# Mutating a minibinder against an Escherichia coli glycosyltransferase

This site on an Escherichia coli glycosyltransferase mixes acidic and basic side chains with proline, leucine and aromatic rings, many of them on loops. A binder must cover the nonpolar patches without stranding the charges beside them. All structures and outcomes here are model predictions, not experimental results.

Target sequence: NNNESSFGQTDKEILKLLFVGRLSEQKNLDDIIRISQLLRDKGIFFLWKVVGKGPLENTFKDLIREHNFQESIVMCGSSHDIENYYKWADITTLVSHYEGLPNVLLESISHRTPCVSYDCPTGPSEIIIHEKNGILVPQYDVNNFYQSLIRVKELNLKNDNIEKTLMKFSEKKVCDE

Starting 79-residue minibinder: MELSPEILEEIEEFKARPTQENIAKLYFIFAKIGEELGEDGISDEQEAKLAELSREFRESGGEMSFEEFVERLFEIFEQ

Co-folded model of the target and the binder:
């Protein structure tokens, strides 16, 4: 019954996804589960690291367990070394119901990591430049979000394109003072 | 509890025309309410109820009216 299929051989091509933020309803943690279900149904291996704490921490832990994502969605708690998470990730993700100024996207781009985000009010549309530093997804469109994750990975976005985005925001901040 | 006039006006405008396209605006209004109530203006219990209500609404397939969703949402913050 035992096959040494064997497994340490499956670490290639794992999609590395990152969430950074307070674990609250604003962040719409349920869609992390919905997107993960679609990834699993399509046979795509992924690891989604969730960095942060908040009032829904236990609720989200229960959802992960109920849907059997304990090996794919990892709750990391708070981190003082957040830069290593951005560098580890293939894609930083944001599925919020709303944002003010989503600093997580700016921080991710500053570390050369592209983003996939819902087009929620407000902020993501001002930060994401289509297929240059990420992809903006119609809000709550779980299927489009899944497809955009694949698209960003296929594009293998380069640091040079992200650097132009950083220069643009730096110039705007200086002008605004 | 005492909310700024700007937030109260946004609440009244939303109540006059609650639509599904405005659900993100509703969450934005409640975020502002939380800011005005202080550092932890939304309790862990309220966060859990909000998450459950949101799931129920999304999974209802349209059977929960948006007006009912809005009423239940405001009830969470009246406690």
């Amino acid at each position: 019954n035992n096959n040494e299929s064997s497994f340490g051989q499956t670490d290639k091509e794992i999609l590395k996804l990152l969430f950074v933020g307070r674990l609250s309803e604003q962040k719409n943690l349920d869609d992390i589960i919905r997107i993960s279900q679609l990834l699993r149904d399509k046979g795509i291996f992924f690891l989604w690291k969730v960095v942060g704490k908040g009032p829904l921490e236990n609720t989200f832990k229960d959802l992960i367990r109920e849907h059997n994502f304990q090996e794919s969605i990892v709750m990391c708690g708070s981190s003082h070394d957040i830069e290593n998470y951005y560098k580890w990730a293939d894609i930083t993700t944001l599925v919020s119901h709303y944002e003010g100024l989503p600093n997580v996207l700016l921080e991710s781009i500053s570390h050369r990591t592209p983003c996939v985000s819902y087009d929620c009010p407000t902020g993501p549309s001002e930060i994401i430049i289509h297929e240059k530093n990420g992809i903006l997804v119609p809000q709550y469109d779980v299927n489009n979000f899944y497809q955009s994750l694949i698209r960003v990975k296929e594009l293998n976005l380069k640091n040079d394109n992200i650097e132009k985005t950083l220069m643009k925001f730096s110039e705007k901040k200086v002008c605004d003072e | 509890m005492e909310l700024s006039p700007e937030i109260l006006e946004e609440i009244e405008e939303f109540k006059a025309r609650p639509t599904q396209e405005n659900i993100a605006k509703l969450y934005f209004i409640f975020a502002k309410i939380g800011e005005e109530l202080g550092e932890d203006g939304i309790s862990d219990e309220q966060e859990a109820k909000l998450a459950e209500l949101s799931r129920e609404f999304r999974e209802s397939g349209g059977e929960m009216s948006f007006e009912e969703f809005v009423e239940r949402l405001f009830e969470i913050f009246e406690q």

Initially, binder helix 2 lies against the target's His97, Tyr98 and Pro121. Helix 3 runs from the target's Pro55 and Leu56, past Glu25, to Asp30 and Asp31. Mutations always refer to the binder. Each trial is built on and compared with the running best, initially the starting design.

## Trial 1

G34A + A48L probably leaves the binder binding more tightly, according to the prediction. On helix 3, Ala48 only grazes target Leu56, whereas the longer Leu48 packs against it, plausibly burying more nonpolar surface. Position 34 makes no lasting contact as either residue, although alanine may steady helix 2. Their contributions cannot be separated, and both mutations are carried forward.

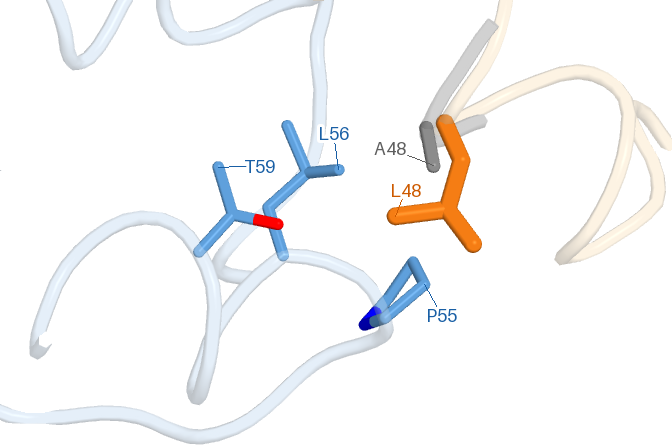
A48L beside target Pro55, Leu56 and Thr59, with the old side chain gray, the new one orange and target residues blue. Dashes in these pictures mark polar contacts in a single prediction; the discussion ignores those that don't recur across predictions.

## Trial 2

Given L48V + L50F, the model expects essentially unaltered binding. Val48 still reaches target Leu56, while Phe50 gives up the packing of Leu50 against target Glu25. A smaller hydrophobe therefore seems adequate at 48, and the contact from 50 may matter little. The running best stands.

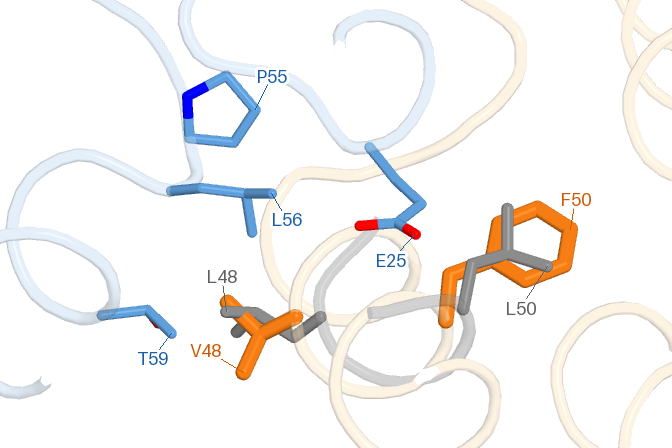
L48V + L50F with target Glu25, Pro55, Leu56 and Thr59.

## Trial 3

Following Q20L + K25E + R58F, the binder is predicted to bind far less tightly, and it cannot be placed with confidence. Leucine cannot reproduce the hydrogen bond from loop residue Gln20 to the backbone of target Gln139. Phenylalanine cannot replace the salt bridge from Arg58, on helix 3, to target Asp31. Either loss could matter, as could the charge reversal at binder position 25, which has no stable contact. The variant is discarded.

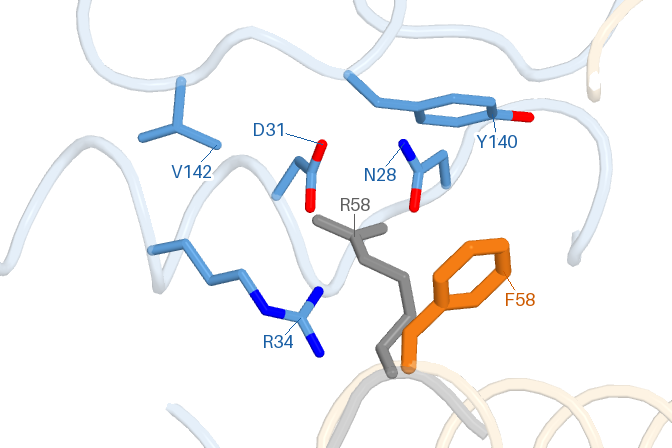
R58F, overlaid on the earlier pose, with target Asp31, Arg34 and Tyr140.

## Trial 4

Predicted affinity after L48D + L50A + A51F is reduced, and the binder shifts. Asp48 trades target Leu56 for Pro55 and a salt bridge with Arg22, while Glu47 loses its own bridge to that arginine. Ala50 no longer reaches target Glu25, and Phe51 moves from target Leu56 to Glu25 and Tyr98. The new contacts apparently fail to repay the loss of packing on Leu56, and none of the mutations is kept.

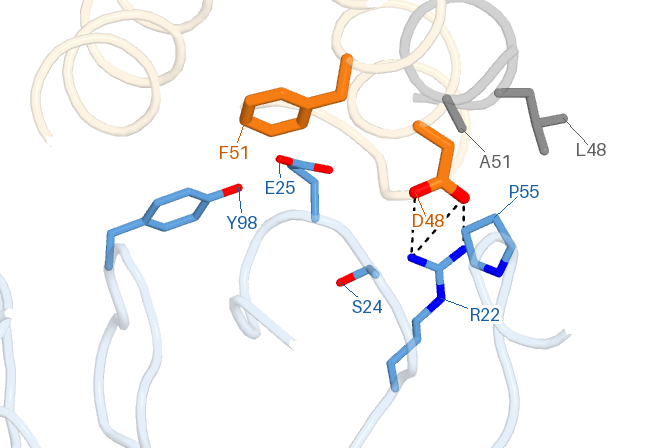
L48D + A51F with target Arg22, Glu25, Pro55 and Tyr98, the old binder overlaid on the variant's pose.

## Trial 5

I42L + E47S + S54R probably leaves the binder binding much less tightly, and the prediction yields no reliable pose. In the running best, Glu47 pairs with target Arg22, packs on Ser24 and Pro55, and hydrogen-bonds to the Glu25 backbone. Serine may be too short for this role, and arginine too long to replace Ser54 in its hydrogen bond to target Glu25. Loop residue Ile42 has no persistent contact to lose. The variant is dropped.

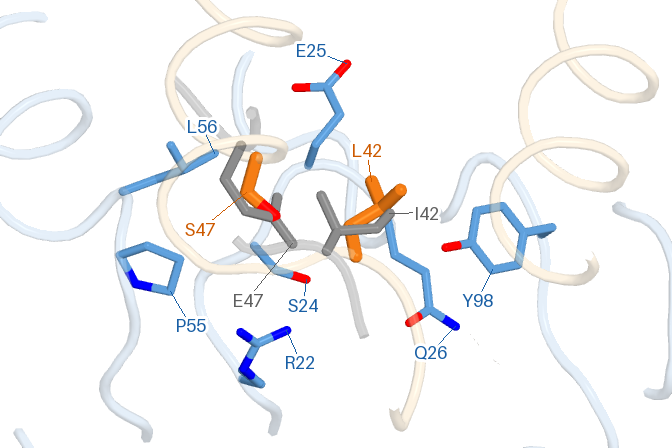
E47S + I42L with target Arg22, Ser24, Glu25 and Pro55.

## Trial 6

Given Y27S + E47D + R58K, the model expects greatly diminished binding, in a different pose. Without its ring, position 27 leaves target His97 and Tyr98 and hydrogen-bonds to Thr122 and the Gly123 backbone. Asp47 contacts target Glu25, Gln26 and Tyr98 but forms no bridge to Arg22, and Lys58 leaves target Asp31 for Gln139 and Tyr140. Even these charge-preserving replacements do not hold the original arrangement once the ring is also gone. The running best is retained.

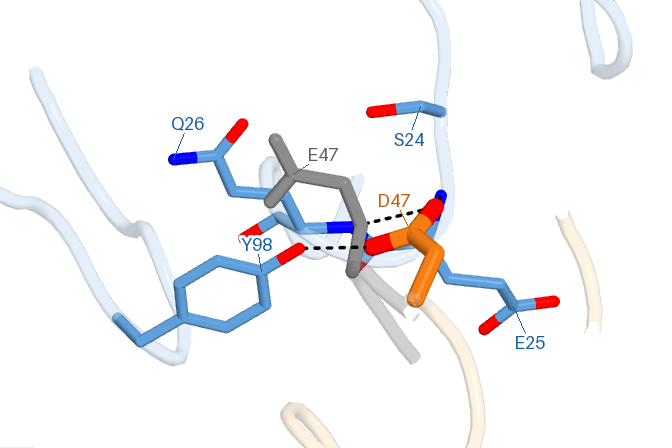
E47D with target Glu25, Gln26 and Tyr98, the old binder overlaid on the variant's pose.

## Trial 7

Following A51R + R55W, the binder is predicted to bind about as tightly as the running best. Arg51 keeps the contact with target Leu56, adds Glu25 and Thr59, and forms a salt bridge with Asp30. Trp55 gives up that same bridge and a contact with target Leu63, lying instead against Asp30 and Arg34. The positive charge has effectively moved one helical turn, which may explain the even outcome. The pair is not adopted.

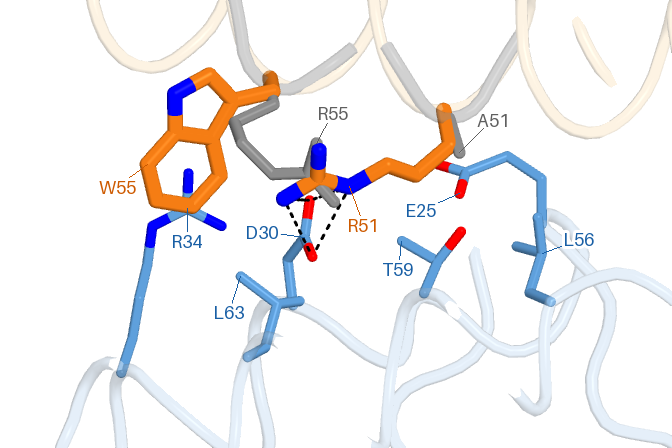
A51R + R55W with target Glu25, Asp30, Arg34, Leu56 and Thr59.

## Trial 8

Predicted affinity after Y27F + A51V is sharply reduced, with no dependable pose. Phenylalanine keeps the ring that Tyr27 sets against target His97 and Tyr98 but lacks the hydroxyl. Valine branches close to the backbone, which may fit poorly where Ala51 meets target Leu56 and is less favorable in a helix. Neither mutation can be singled out, and neither is kept.

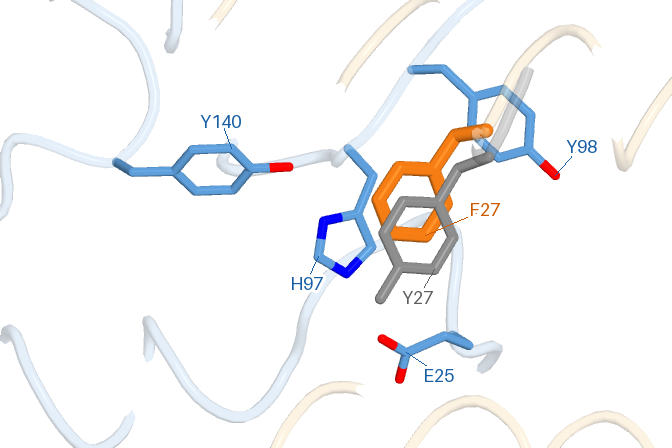
Y27F, overlaid on the earlier pose, with target His97, Tyr98 and Tyr140.

## Trial 9

L48E + A51V probably leaves the binder binding far less tightly, and the model again finds no convincing placement. Both positions face target Leu56 in the running best, so glutamate would bring a charge to a nonpolar contact. Valine at 51 now features in two large losses, although never alone. If it is responsible, branching is a likelier cause than size, since the flexible Arg51 is accommodated. The variant is set aside.

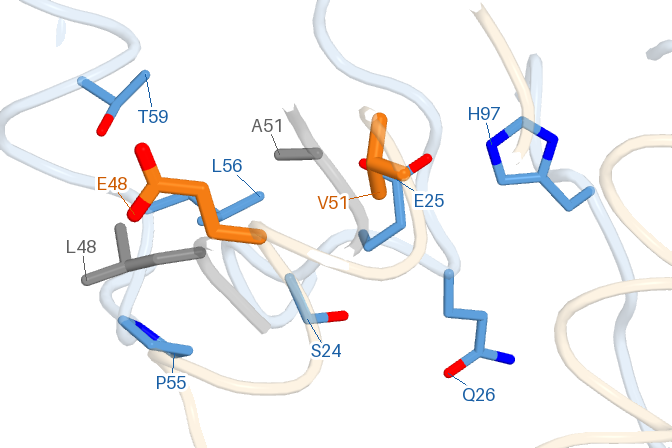
A51V + L48E, overlaid on the earlier pose, with target Glu25, Pro55, Leu56 and Thr59.

## Trial 10

Given F28E + F30M + E47N, the model expects greatly improved binding. On helix 2, Glu28 packs against target Pro121 where Phe28 only brushes Tyr98, and Met30 reaches target Tyr98 where Phe30 has no lasting contact. Asn47 loses the salt bridge to target Arg22 but preserves the Ser24 and Pro55 packing and the hydrogen bond to the Glu25 backbone.

Binder Ala34, Glu39 and Ala51 also gain contacts, with target Tyr98, Arg22 and Glu25 respectively. Closer seating of helix 2 is a plausible explanation, although no single mutation can be credited. All three are carried forward.

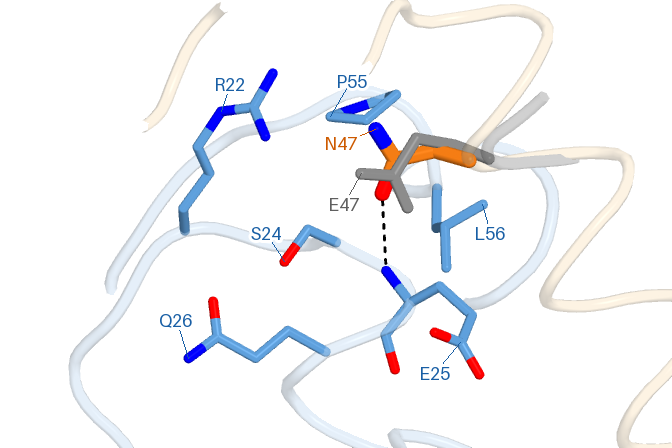
E47N with target Arg22, Ser24, Glu25 and Pro55.

## Trial 11

Following E28D + N47R + R55Y, the binder is predicted to bind much less tightly and to adopt another pose. The shorter Asp28 loses target Pro121, and Tyr55 replaces the salt bridge to target Asp30 with no stable contact. Arg47 lies against target His97, away from Ser24 and Pro55, perhaps because its length and charge suit the neighborhood of Arg22 poorly. The variant is discarded.

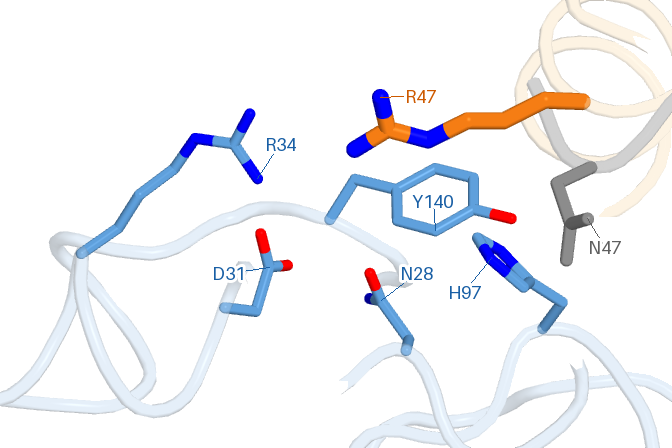
N47R with target Asp31, His97 and Tyr140, the old binder overlaid on the variant's pose.

## Trial 12

Predicted affinity after N47D + R55D is greatly reduced. Asp47 retains the contacts of asparagine, but Asp55 loses the salt bridge and puts a negative charge near target Asp30. Binder Leu48 slips from target Leu56 to Pro55, and Ala31 from target Tyr98 to Pro121. Charge reversal at 55 is the more evident suspect, although an acid at 47 may contribute. Neither is kept.

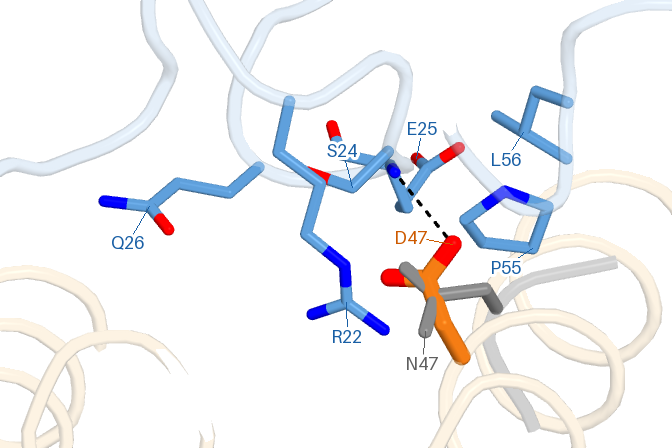
N47D with target Arg22, Ser24, Glu25 and Pro55.

## Trial 13

L8K + S54R probably leaves the binder binding far less tightly, by the model's estimate. Arg54 replaces serine's hydrogen bond with a salt bridge to target Glu25 and also hydrogen-bonds to His97. However, binder Tyr27 loses target Tyr98, Glu39 loses Arg22, and Ala51 loses Glu25, suggesting that the long side chain disturbs the surrounding fit. Position 8 contacts the target in neither form, but lysine could unsettle helix 1. The running best stands.

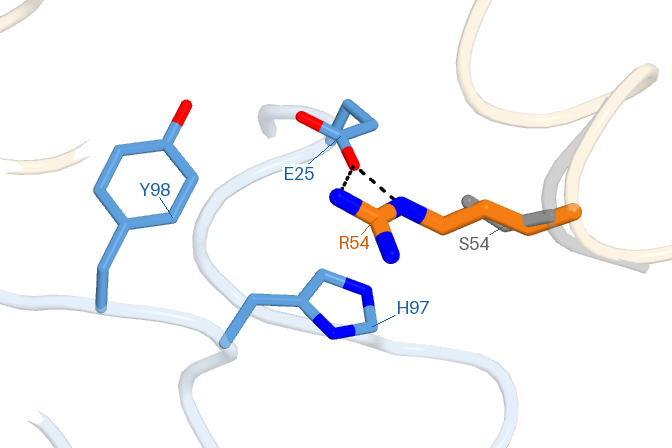
S54R with target Glu25, His97 and Tyr98.

## Trial 14

Given E39L + R58H, the model expects severely diminished binding and offers no trustworthy pose. Leucine removes the acid from the loop position that rests on target Arg22. Histidine, shorter than arginine and mostly neutral, is unlikely to sustain the salt bridge to target Asp31. Either change could account for the result, and both are dropped.

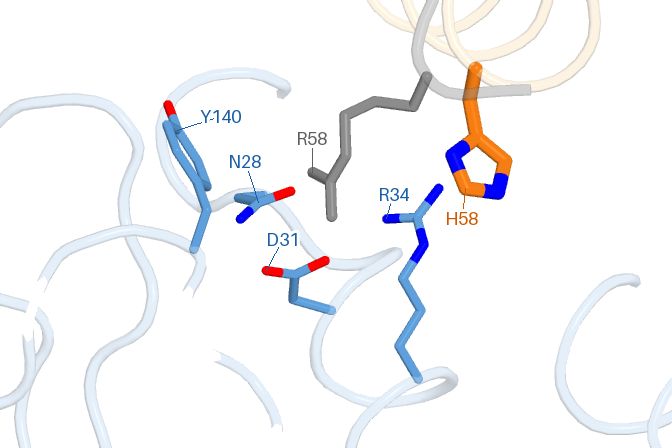
R58H, overlaid on the earlier pose, with target Asp31, Arg34 and Tyr140.

## Trial 15

Following A34G + N47E + L48I, the binder is predicted to bind less tightly. Glu47 recovers the salt bridge to target Arg22, but Gly34 loses target Tyr98, and Ile48 only skims target Leu56 and Thr59. Binder Glu28 and Ala51 also lose target Pro121 and Glu25, respectively. The restored bridge and a new hydrogen bond from Tyr27 to target Tyr140 seem insufficient to offset the looser packing. The variant is not adopted.

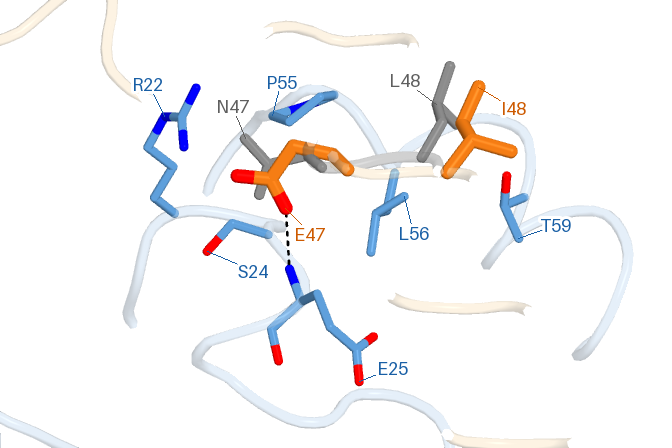
N47E + L48I with target Arg22, Pro55, Leu56 and Thr59.

## Trial 16

Predicted affinity after E28D + A31N + A34L is sharply reduced, and the binder's placement is uncertain. Ala31 and Ala34 both lie against target Tyr98, where larger side chains may keep helix 2 from approaching closely. Aspartate may also be too short to reach target Pro121 from position 28. None is retained.

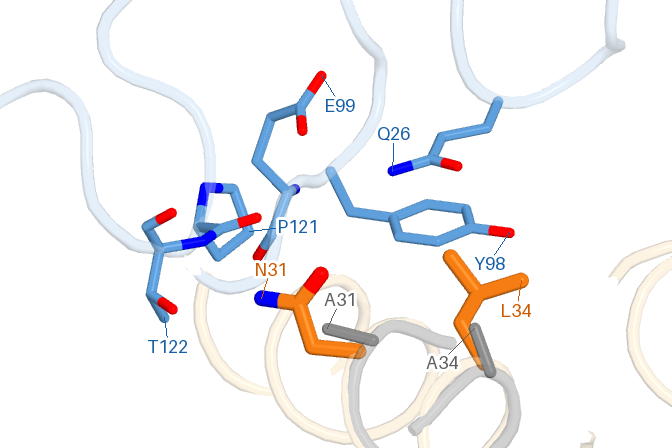
A31N + A34L, overlaid on the earlier pose, with target Tyr98, Glu99 and Pro121.

## Trial 17

E28Y + N47E + R55K probably leaves the binder binding much less tightly, and no credible pose is predicted. Tyrosine brings a bulky ring to where Glu28 meets target Pro121, and lysine may pair with target Asp30 less well than arginine. Glutamate at 47 is accommodated in earlier designs, so it seems unlikely to explain the whole loss. The running best is unchanged.

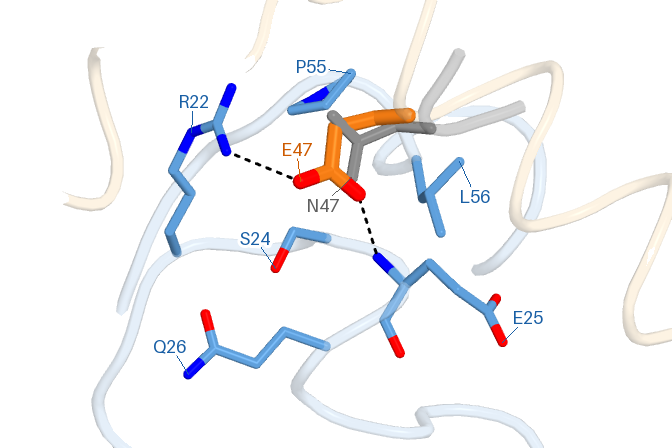
N47E with target Arg22, Ser24, Glu25 and Pro55.

## The final design and the site's preferences

The best design overall comes from trial 10 and carries F28E + F30M + G34A + E47N + A48L. It is predicted to bind far better than the starting design, with a confidently modelled interface.

Final sequence: MELSPEILEEIEEFKARPTQENIAKLYEIMAKIAEELGEDGISDEQNLKLAELSREFRESGGEMSFEEFVERLFEIFEQ

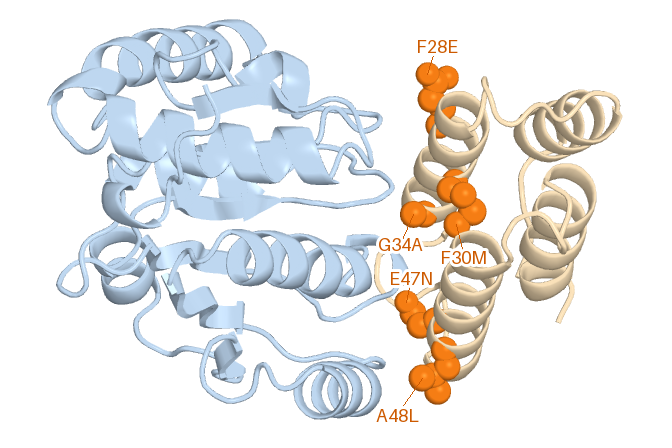
The final complex, with the target pale blue, the binder pale orange and side chains that differ from the start as orange spheres.

Because every trial combines mutations, preferences at single positions remain inferences. On binder helix 2, the predictions favor close packing over the target's His97, Tyr98 and Pro121: tyrosine at 27, glutamate at 28, flexible methionine at 30, and small alanines at 31 and 34. In the following loop, Glu39 rests against target Arg22.

On helix 3, they favor asparagine at 47, which fits against target Ser24 and Pro55 and hydrogen-bonds to the Glu25 backbone. Target Leu56 is best served by leucine or valine at 48 and alanine at 51, and target Glu25 by a small hydrogen-bond donor, serine, at 54. Arginines at 55 and 58 pair with target Asp30 and Asp31, although the charge at 55 can apparently move to 51.

The predictions argue against acids at 48 or 55, valine at 51, arginine at 54, added bulk at 31 and 34, and replacing Tyr27 or Arg58. They also suggest avoiding a new salt bridge that comes at the cost of the packing around it.